A binder to this site had to reconcile different kinds of chemistry: greasy leucine and phenylalanine side chains, polar glutamines and histidines, and positively charged lysine and arginines, spread over helices, a strand and a loop. The target was an RNA-binding protein, possibly a single domain of it, and the binder was a nanobody, numbered here sequentially along its chain. All structures and binding effects below were computed predictions, not measurements.

Target sequence: MTERVLQVAVEQQYFHAMLSGEKTEEYREANQYWTRRLDGREFDKVVITLGYPSKTDMKRRLEMPFTGISRKTIRHPHFGEKDLEVFAINIAPREQWTHDPALTHKKA

Starting nanobody: QVQLQESGGGLVQPGGSLRLSCAASGDVSRIFMIGWYRQSPGKQRELVATIFSDGSTDHVYSVKGRFTISRENAKNAWYLQMNSLKPEDTGVYYCHAIARGRAGSWGQGTQVTVSS

Here is the predicted structure of the unmutated complex.
């Protein structure tokens, strides 16, 4: 009965990019910490937060169905020239979100 | 559709201050949040501050304590107060509006130059 939730906190630029549709994946380095949390795991829902808001702050929260995690190698010239192994958490298309803060916070 | 126009940029010495304005017109009742971005020469546009429709704000680390995003409740206007300016803050500043789950609207930008 317990819904399996993958909750991740992101910085403002990524939160904005998800809302604008520009960002369709969220990366985490495939280190020991994230491997324990993500590798071989299935979830029902993804929750994205802007930082660590209070539980009642729904304007800093996106909710969507879990649609997959893949493992990728990406290259970051800024952090050296070696390939970086990451988990890529899929960000569902915005029309599939179960909580979209722009739709629920229309007035100031 | 929302139309945005920035103003208030200019040339200022290091340590100086500027206040940028973002005026919105069109379907403004649906704005959920406003972000201020900057684009330095040869770099990608980067977010510096966010203000939500309820007035709460977030700032990125590099400008926290120096820049303050605000809004005027009676108008369709938002501001970026920039204090203690550094040459690294030089760039074109844009406001960006997100409304109703649509891709955001961008202004045309205003130039800020911090130089002696």
């Amino acid at each position: 009965m317990t819904e399996r939730v993958l909750q991740v906190a992101v910085e403002q630029q990524y939160f904005h990019a998800m809302l604008s549709g520009e960002k369709t994946e969220e990366y985490r380095e495939a280190n020991q910490y994230w491997t324990r949390r993500l590798d071989g795991r299935e979830f029902d829902k993804v929750v994205i937060t802007l930082g660590y808001p209070s539980k009642t702050d729904m304007k800093r929260r996106l909710e969507m169905p879990f649609t997959g995690i893949s493992r990728k190698t990406i290259r970051h010239p800024h952090f050296g020239e070696k390939d970086l192994e990451v988990f890529a958490i899929n960000i569902a298309p915005r029309e599939q979100w179960t909580h979209d803060p722009a739709l629920t916070h229309k007035k100031a | 559709q929302v139309q945005l126009q920035e103003s208030g940029g200019g040339l200022v010495q290091p340590g100086g201050s500027l206040r940028l304005s973002c005026a919105a017109s069109g379907d403004v009742s649906r704005i959920f949040m406003i972000g201020w971005y900057r684009q330095s020469p040869g770099k990608q546009r980067e977010l510096v501050a966010t203000i939500f429709s309820d007035g709460s704000t977030d700032h990125v680390y590099s400008v926290k304590g120096r820049f303050t995003i605000s809004r005027e409740n009676a108008k369709n206007a938002w501001y970026l107060q920039m204090n203690s300016l550094k040459p690294e803050d030089t760039g074109v500043y844009y406001c960006h509006a997100i409304a109703r789950g649509r891709a955001g609207s961008w202004g045309q930008g205003t130039q800020v130059t911090v130089s002696s």

Each trial introduced mutations into the template, the best nanobody so far, and was compared with it.

The first trial, p.Ile98Gln, replaced a CDR3 side chain that rested against target Leu19. On a quick assessment, it was predicted to hurt binding. No reliable binding geometry emerged, and the starting template stayed. A polar amide was probably a poor partner for leucine.

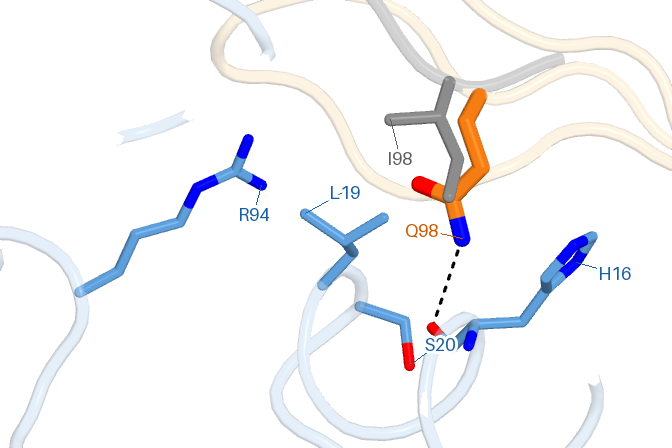
The site of p.Ile98Gln with target His16, Leu19, Ser20 and Arg94, showing the old side chain in gray, the new one in orange and target residues in blue. Here and below, any dashes link polar atoms that lie close in one sampled model; the text goes by what most predictions agree on, which may be fewer bonds.

In CDR2, p.Ser56Phe removed a hydrogen bond to target Arg60. The variant was predicted to be a poorer binder than the template and was dropped. It could not be placed with confidence; a rigid ring may have been hard to accommodate where a small hydroxyl had sat.

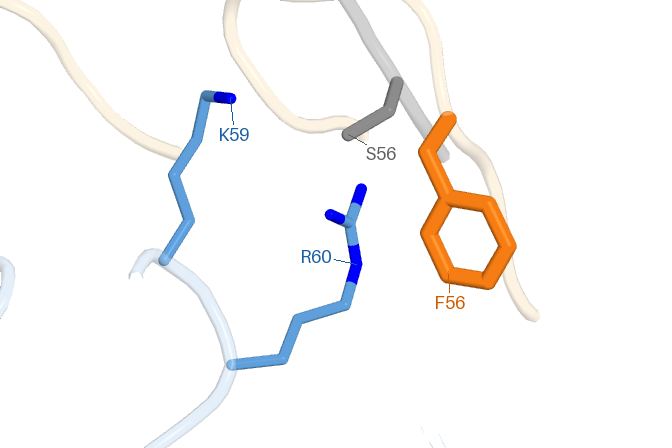
The p.Ser56Phe mutation beside target Lys59 and Arg60.

The mutation p.Asp58Arg reversed the charge of a CDR2 residue that lay against target Gln12 and formed a salt bridge with target Arg60. Predicted affinity fell sharply, and the change was discarded. The complex was left uncertain, plausibly because an attraction to Arg60 had become a repulsion.

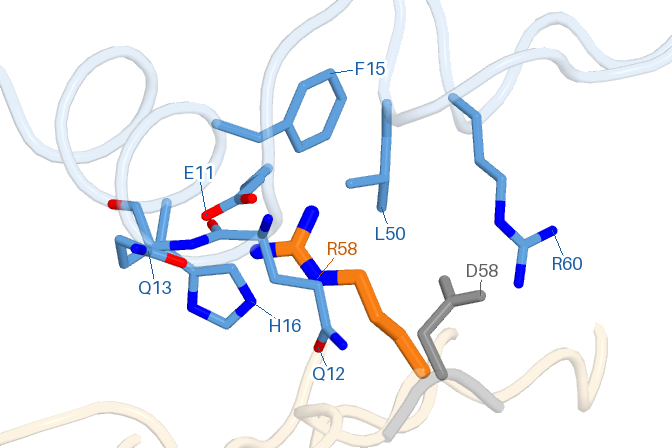
The p.Asp58Arg variant laid onto the earlier design's pose, near target Gln12, His16 and Arg60.

In p.Arg30Ser/p.Gly101Tyr, CDR1 lost an arginine with no stable target contact, and CDR3 a glycine that grazed target Arg94. The pair appeared to improve modelled binding and became the template. Binder Ser30 also made no lasting contact, but Tyr101 settled against target Leu103, and the binder's Arg100 backbone gained a hydrogen bond to target Arg94. Added hydrophobic contact was a plausible cause, although neither mutation was tested alone.

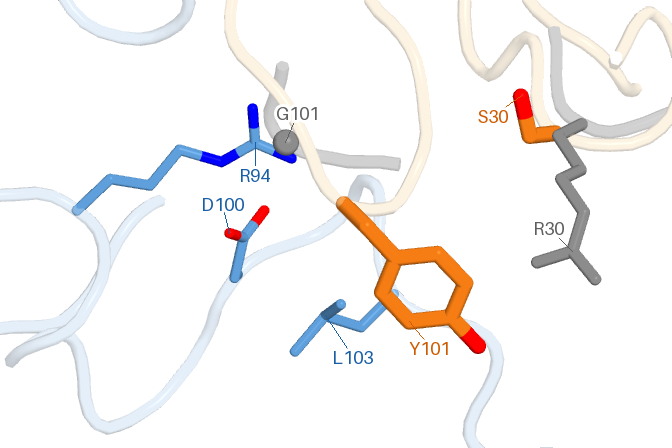
The p.Arg30Ser/p.Gly101Tyr variant with target Arg94, Asp100 and Leu103.

Next, p.Thr50Ile removed a CDR2 hydroxyl that hydrogen-bonded to target Gln12 and His16. It left the nanobody an about equally good predicted binder and was not adopted. Isoleucine only brushed target Leu50, and binder Met33 lost target Leu19. However, binder Tyr37 and His96 packed against target His16, with His96 adding a hydrogen bond, which may have compensated.

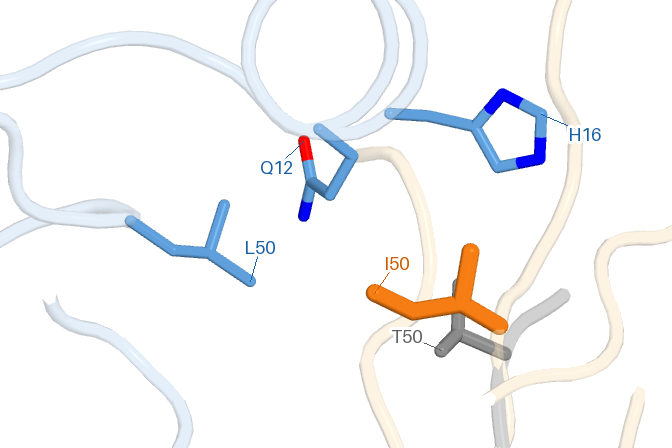
The p.Thr50Ile mutation among target Gln12, His16 and Leu50.

The trial p.Phe32Gly/p.Ala103Leu deleted a CDR1 ring lying against target Lys59, Pro101 and Ala102, and enlarged a CDR3 alanine that skimmed target Ser20. The prediction suggested serious harm to binding, and the template stood. No dependable pose was found. Loss of the ring's broad contact was the likelier cause, though the leucine could have contributed.

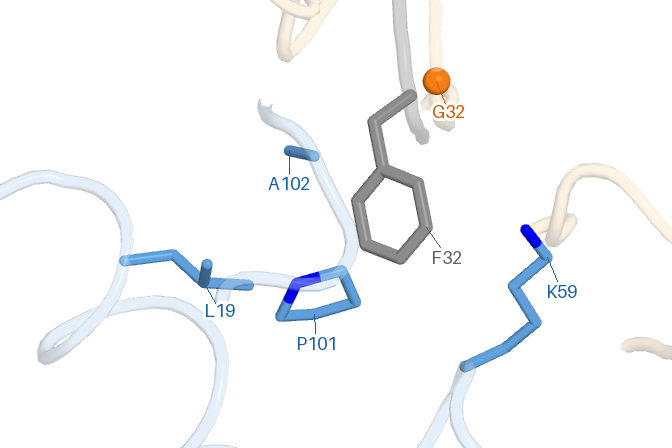
The p.Phe32Gly site with target Leu19, Lys59, Pro101 and Ala102.

In p.Ser56Leu/p.Arg100Pro, the serine had by then only marginal contact with target Lys59 and Arg60, while the arginine touched target Leu103 and bonded through its backbone to target Arg94. The variant was predicted to be on par with the template and was not kept. Binder Leu56 packed against target Arg60, and Pro100 against target Ala102 and Leu103. These and other new contacts may have offset the losses, which included the backbone bond and binder Asp58's salt bridge.

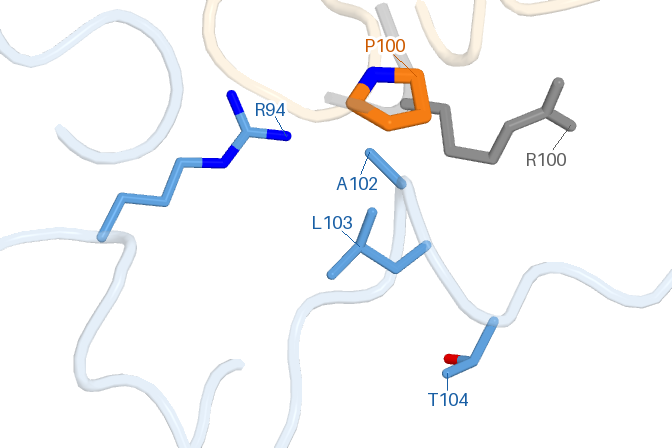
The p.Arg100Pro site with target Arg94, Ala102 and Leu103.

The pair p.Ala99Leu/p.Ala103Pro altered two CDR3 alanines, the first backbone-bonded to target Arg94 and the second just reaching target Ser20. Computed affinity decreased, and both were rejected. The new residues kept those contacts, but binder Met33 lost target Leu19, and binder Thr50 lost target His16 as other side chains closed on it. The substitutions may have shifted how the loop sat.

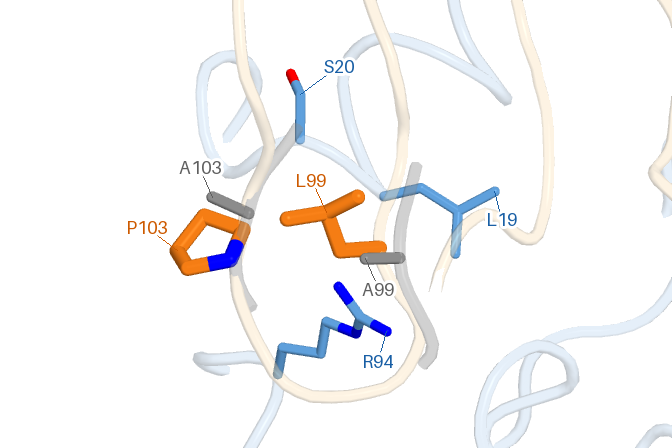
The p.Ala99Leu/p.Ala103Pro variant with target Leu19, Ser20 and Arg94.

With p.Phe32Trp/p.Ala103Pro, the ring against target Lys59, Pro101 and Ala102 was enlarged, and the alanine near target Ser20 was again replaced. This appeared to impair predicted binding severely and was set aside. Tryptophan kept the ring's partners, reached target Leu19 and hydrogen-bonded to the target's Pro101 backbone, while the proline made no stable contact. Binder Met33 and Phe52 lost target Leu19 and Leu50, respectively. The larger ring may have displaced its neighbors, but the proline had also been present in the preceding weaker variant.

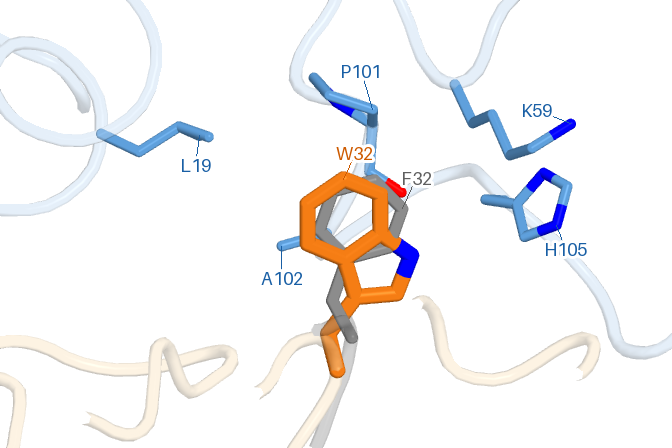
The p.Phe32Trp site with target Leu19, Lys59, Pro101 and Ala102.

In CDR2, p.Phe52Leu/p.Asp54Thr replaced a ring contacting target Leu50, Lys59 and Arg60 and an aspartate salt-bridged to that lysine. It left the nanobody a much weaker predicted binder, with no trustworthy pose, and was abandoned. Reduced packing and the missing charge could each have been responsible.

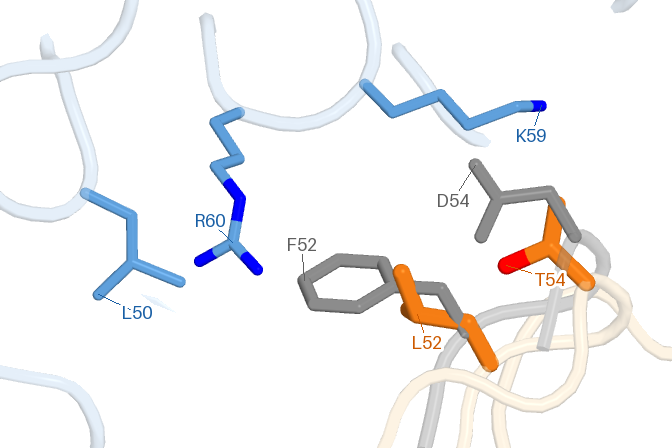
The p.Phe52Leu/p.Asp54Thr mutations near target Leu50, Lys59 and Arg60.

The same ring and salt bridge were changed in p.Phe52Glu/p.Asp54Ser. Here the calculation indicated heavy damage to binding, and the template was retained. Again no convincing complex formed. Net charge was preserved, so a nearby carboxylate apparently could not replace the original pairing of ring and acid.

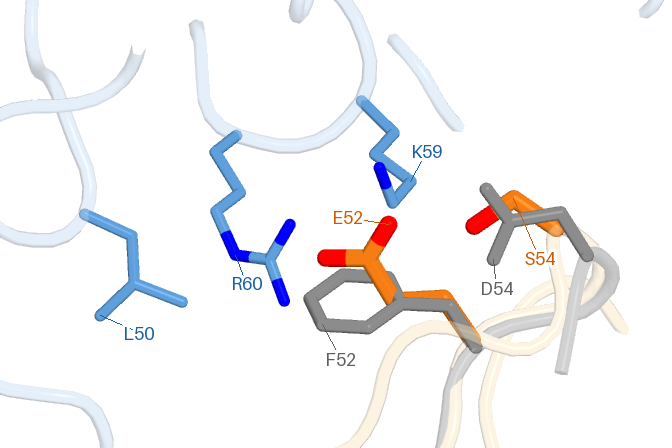
The p.Phe52Glu/p.Asp54Ser variant laid onto the earlier design's pose, with target Leu50, Lys59 and Arg60.

The mutation p.Asp58Glu lengthened the acid that touched target Gln12 and paired with target Arg60. By prediction, this was a better binder than the template, which it replaced. Glutamate kept the salt bridge and gained no new partner, so the contacts alone did not explain the result. Its extra methylene may have allowed a more relaxed approach to the arginine.

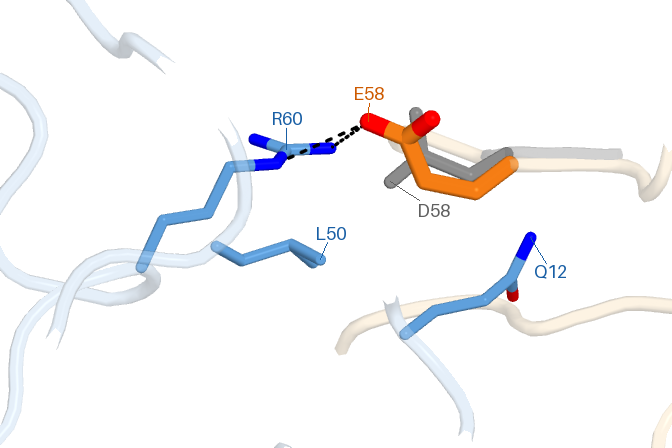
The p.Asp58Glu mutation with target Gln12, Leu50 and Arg60.

Then p.Glu58Asp/p.Ala99Leu shortened the acid paired with target Arg60 and enlarged the alanine backbone-bonded to target Arg94. Predicted affinity dropped steeply, and the template was unchanged. Both interactions survived, but binder Arg100 lost target Arg94 and Leu103, bonding instead to the target's Ala102 backbone. Undoing the preceding gain probably accounted for part of the cost, and leucine may have added to it by disturbing CDR3.

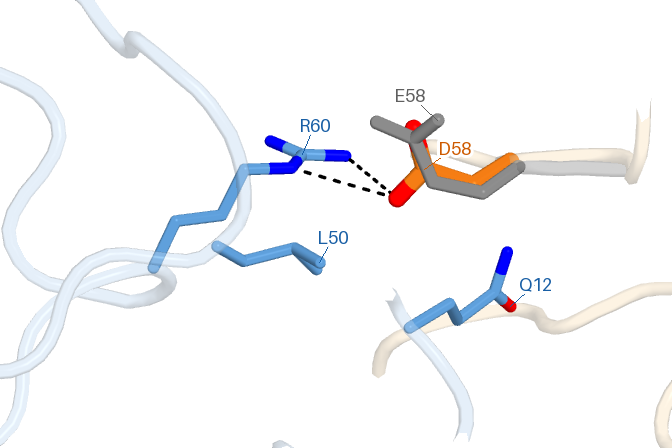
The p.Glu58Asp site with target Gln12, Leu50 and Arg60.

In p.Thr50Gln/p.Arg102Gly, the threonine had hydrogen-bonded to target Gln12 and His16, and the CDR3 arginine's backbone to target Arg94. The combination appeared to impair computed binding greatly and was not pursued. Its placement was unresolved. Glutamine may have fitted poorly where β-branched threonine and isoleucine were tolerated, or glycine may have loosened the loop.

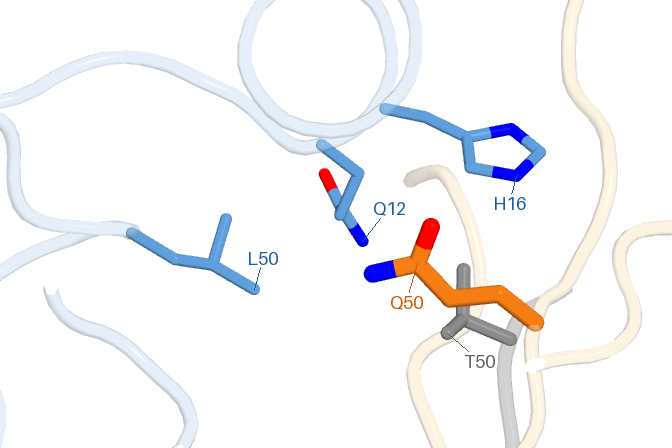
The p.Thr50Gln site with target Gln12, His16 and Leu50.

The trial p.Ser53Asp/p.Ser56Gly changed two CDR2 serines, one lightly touching the target's tail from His105 to Ala108 and the other hydrogen-bonded to target Arg60. It left a weaker predicted binder and was rejected. Binder Asp53 formed salt bridges with target Lys59 and Lys106, while Gly56 hardly reached target Arg60. Binder Phe52 lost its packing on Lys59 and Asp54 its salt bridge, suggesting that the new acid competed for that lysine.

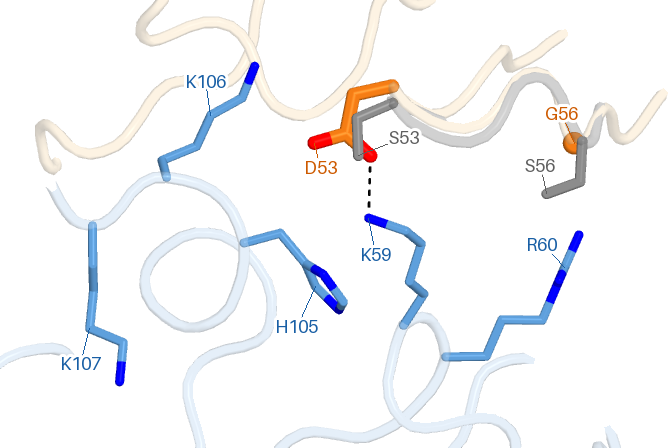
The p.Ser53Asp/p.Ser56Gly mutations with target Lys59, Arg60, His105 and Lys106.

In p.Met33Leu/p.Arg102Ser, the CDR1 methionine had lain against target Phe15, His16 and Leu19, and the arginine had bonded to target Arg94 through its backbone. The model suggested that the pair helped binding, and it became the template. Binder Ser102 kept the backbone bond. Leu33 only grazed target His16 and Leu19, but binder Phe32 now packed on Leu19 and Tyr101 regained target Leu103. The shorter leucine may have made room for the ring, or removing a positive charge near Arg94 may have helped.

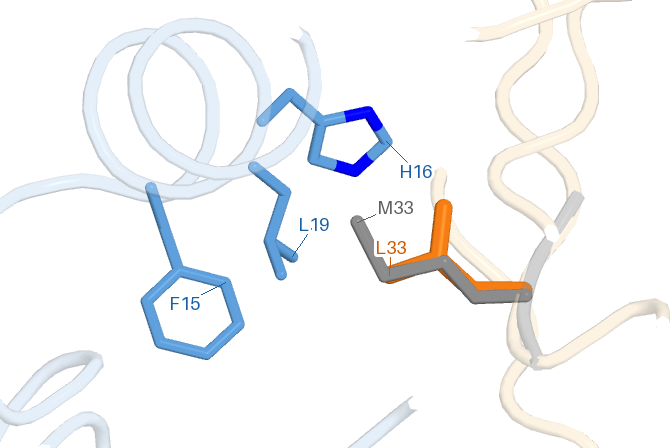
The p.Met33Leu site with target Phe15, His16 and Leu19.

The pair p.Phe52Ile/p.Arg100Gln replaced the ring spanning target Phe15, Leu50, Lys59 and Arg60, and the arginine contacting target Arg94 and Leu103. It was predicted to be a far poorer binder than the template and was discarded. Glutamine kept both partners and added a hydrogen bond to the target's Leu103 backbone. Isoleucine retained only Arg60, while binder Asp54 lost its salt bridge and Thr50 its bond to target His16, making loss of the ring the likelier cause.

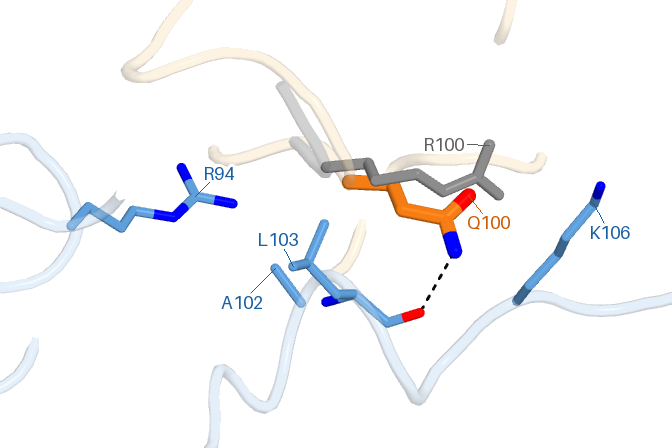
The p.Arg100Gln site with target Arg94, Ala102, Leu103 and Lys106.

In p.Phe32Val/p.Asp54Asn, the ring had contacted target Leu19, Lys59, Pro101, Ala102 and His105, and the acid had paired with Lys59. Modelled affinity decreased greatly, and neither mutation was kept. No credible pose remained. Valine was probably too small to span that surface, and neutral asparagine could not form the salt bridge.

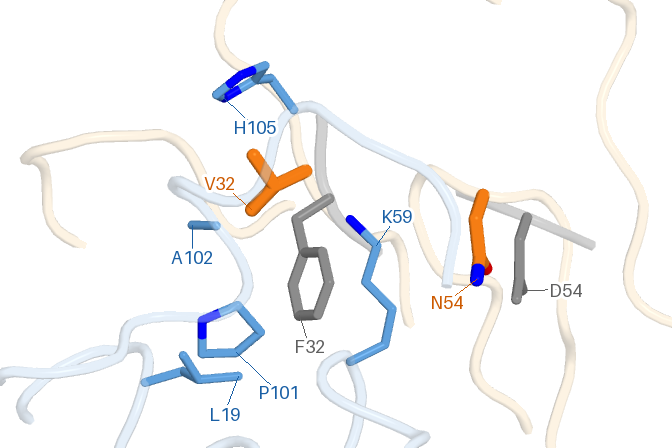
The p.Phe32Val/p.Asp54Asn mutations with target Leu19, Lys59, Pro101 and His105.

The best design therefore carried p.Arg30Ser/p.Met33Leu/p.Asp58Glu/p.Gly101Tyr/p.Arg102Ser. It was predicted to bind far better than the starting nanobody, although its interface was modelled with only moderate confidence.

Final nanobody: QVQLQESGGGLVQPGGSLRLSCAASGDVSSIFLIGWYRQSPGKQRELVATIFSDGSTEHVYSVKGRFTISRENAKNAWYLQMNSLKPEDTGVYYCHAIARYSAGSWGQGTQVTVSS

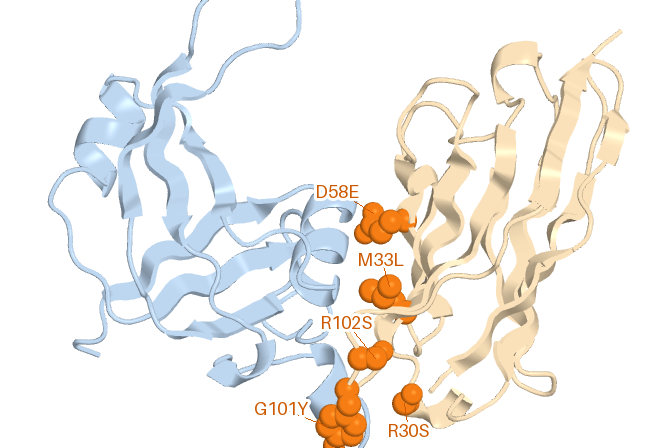
The whole final complex, with the target in pale blue, the binder in pale orange and side chains differing from the start as orange spheres.

Overall, the predictions favored phenylalanines at binder positions 32 and 52, flanking target Lys59 and covering nearby hydrophobic residues. They also favored aspartate at binder position 54 for that lysine, and glutamate over aspartate at 58 for target Arg60. Every variant that replaced either ring or Asp54 fared much worse, though each carried two mutations. Binder Tyr37, Leu47 and Thr50 met the target helix around His16, with isoleucine tolerated at 50. In CDR3, the preferred design set hydrophobic Ile98 against target Leu19 and Tyr101 against target Leu103, while the backbone at 100 and 102 bonded to target Arg94.

The predictions argued against a positive charge at binder position 58, a polar amide at 98 and phenylalanine at 56. Less certainly, because they came only in pairs, they disfavored aspartate at 53, leucine at 99 and proline at 103. New contacts did not reliably bring a predicted gain when established ones were lost along the way.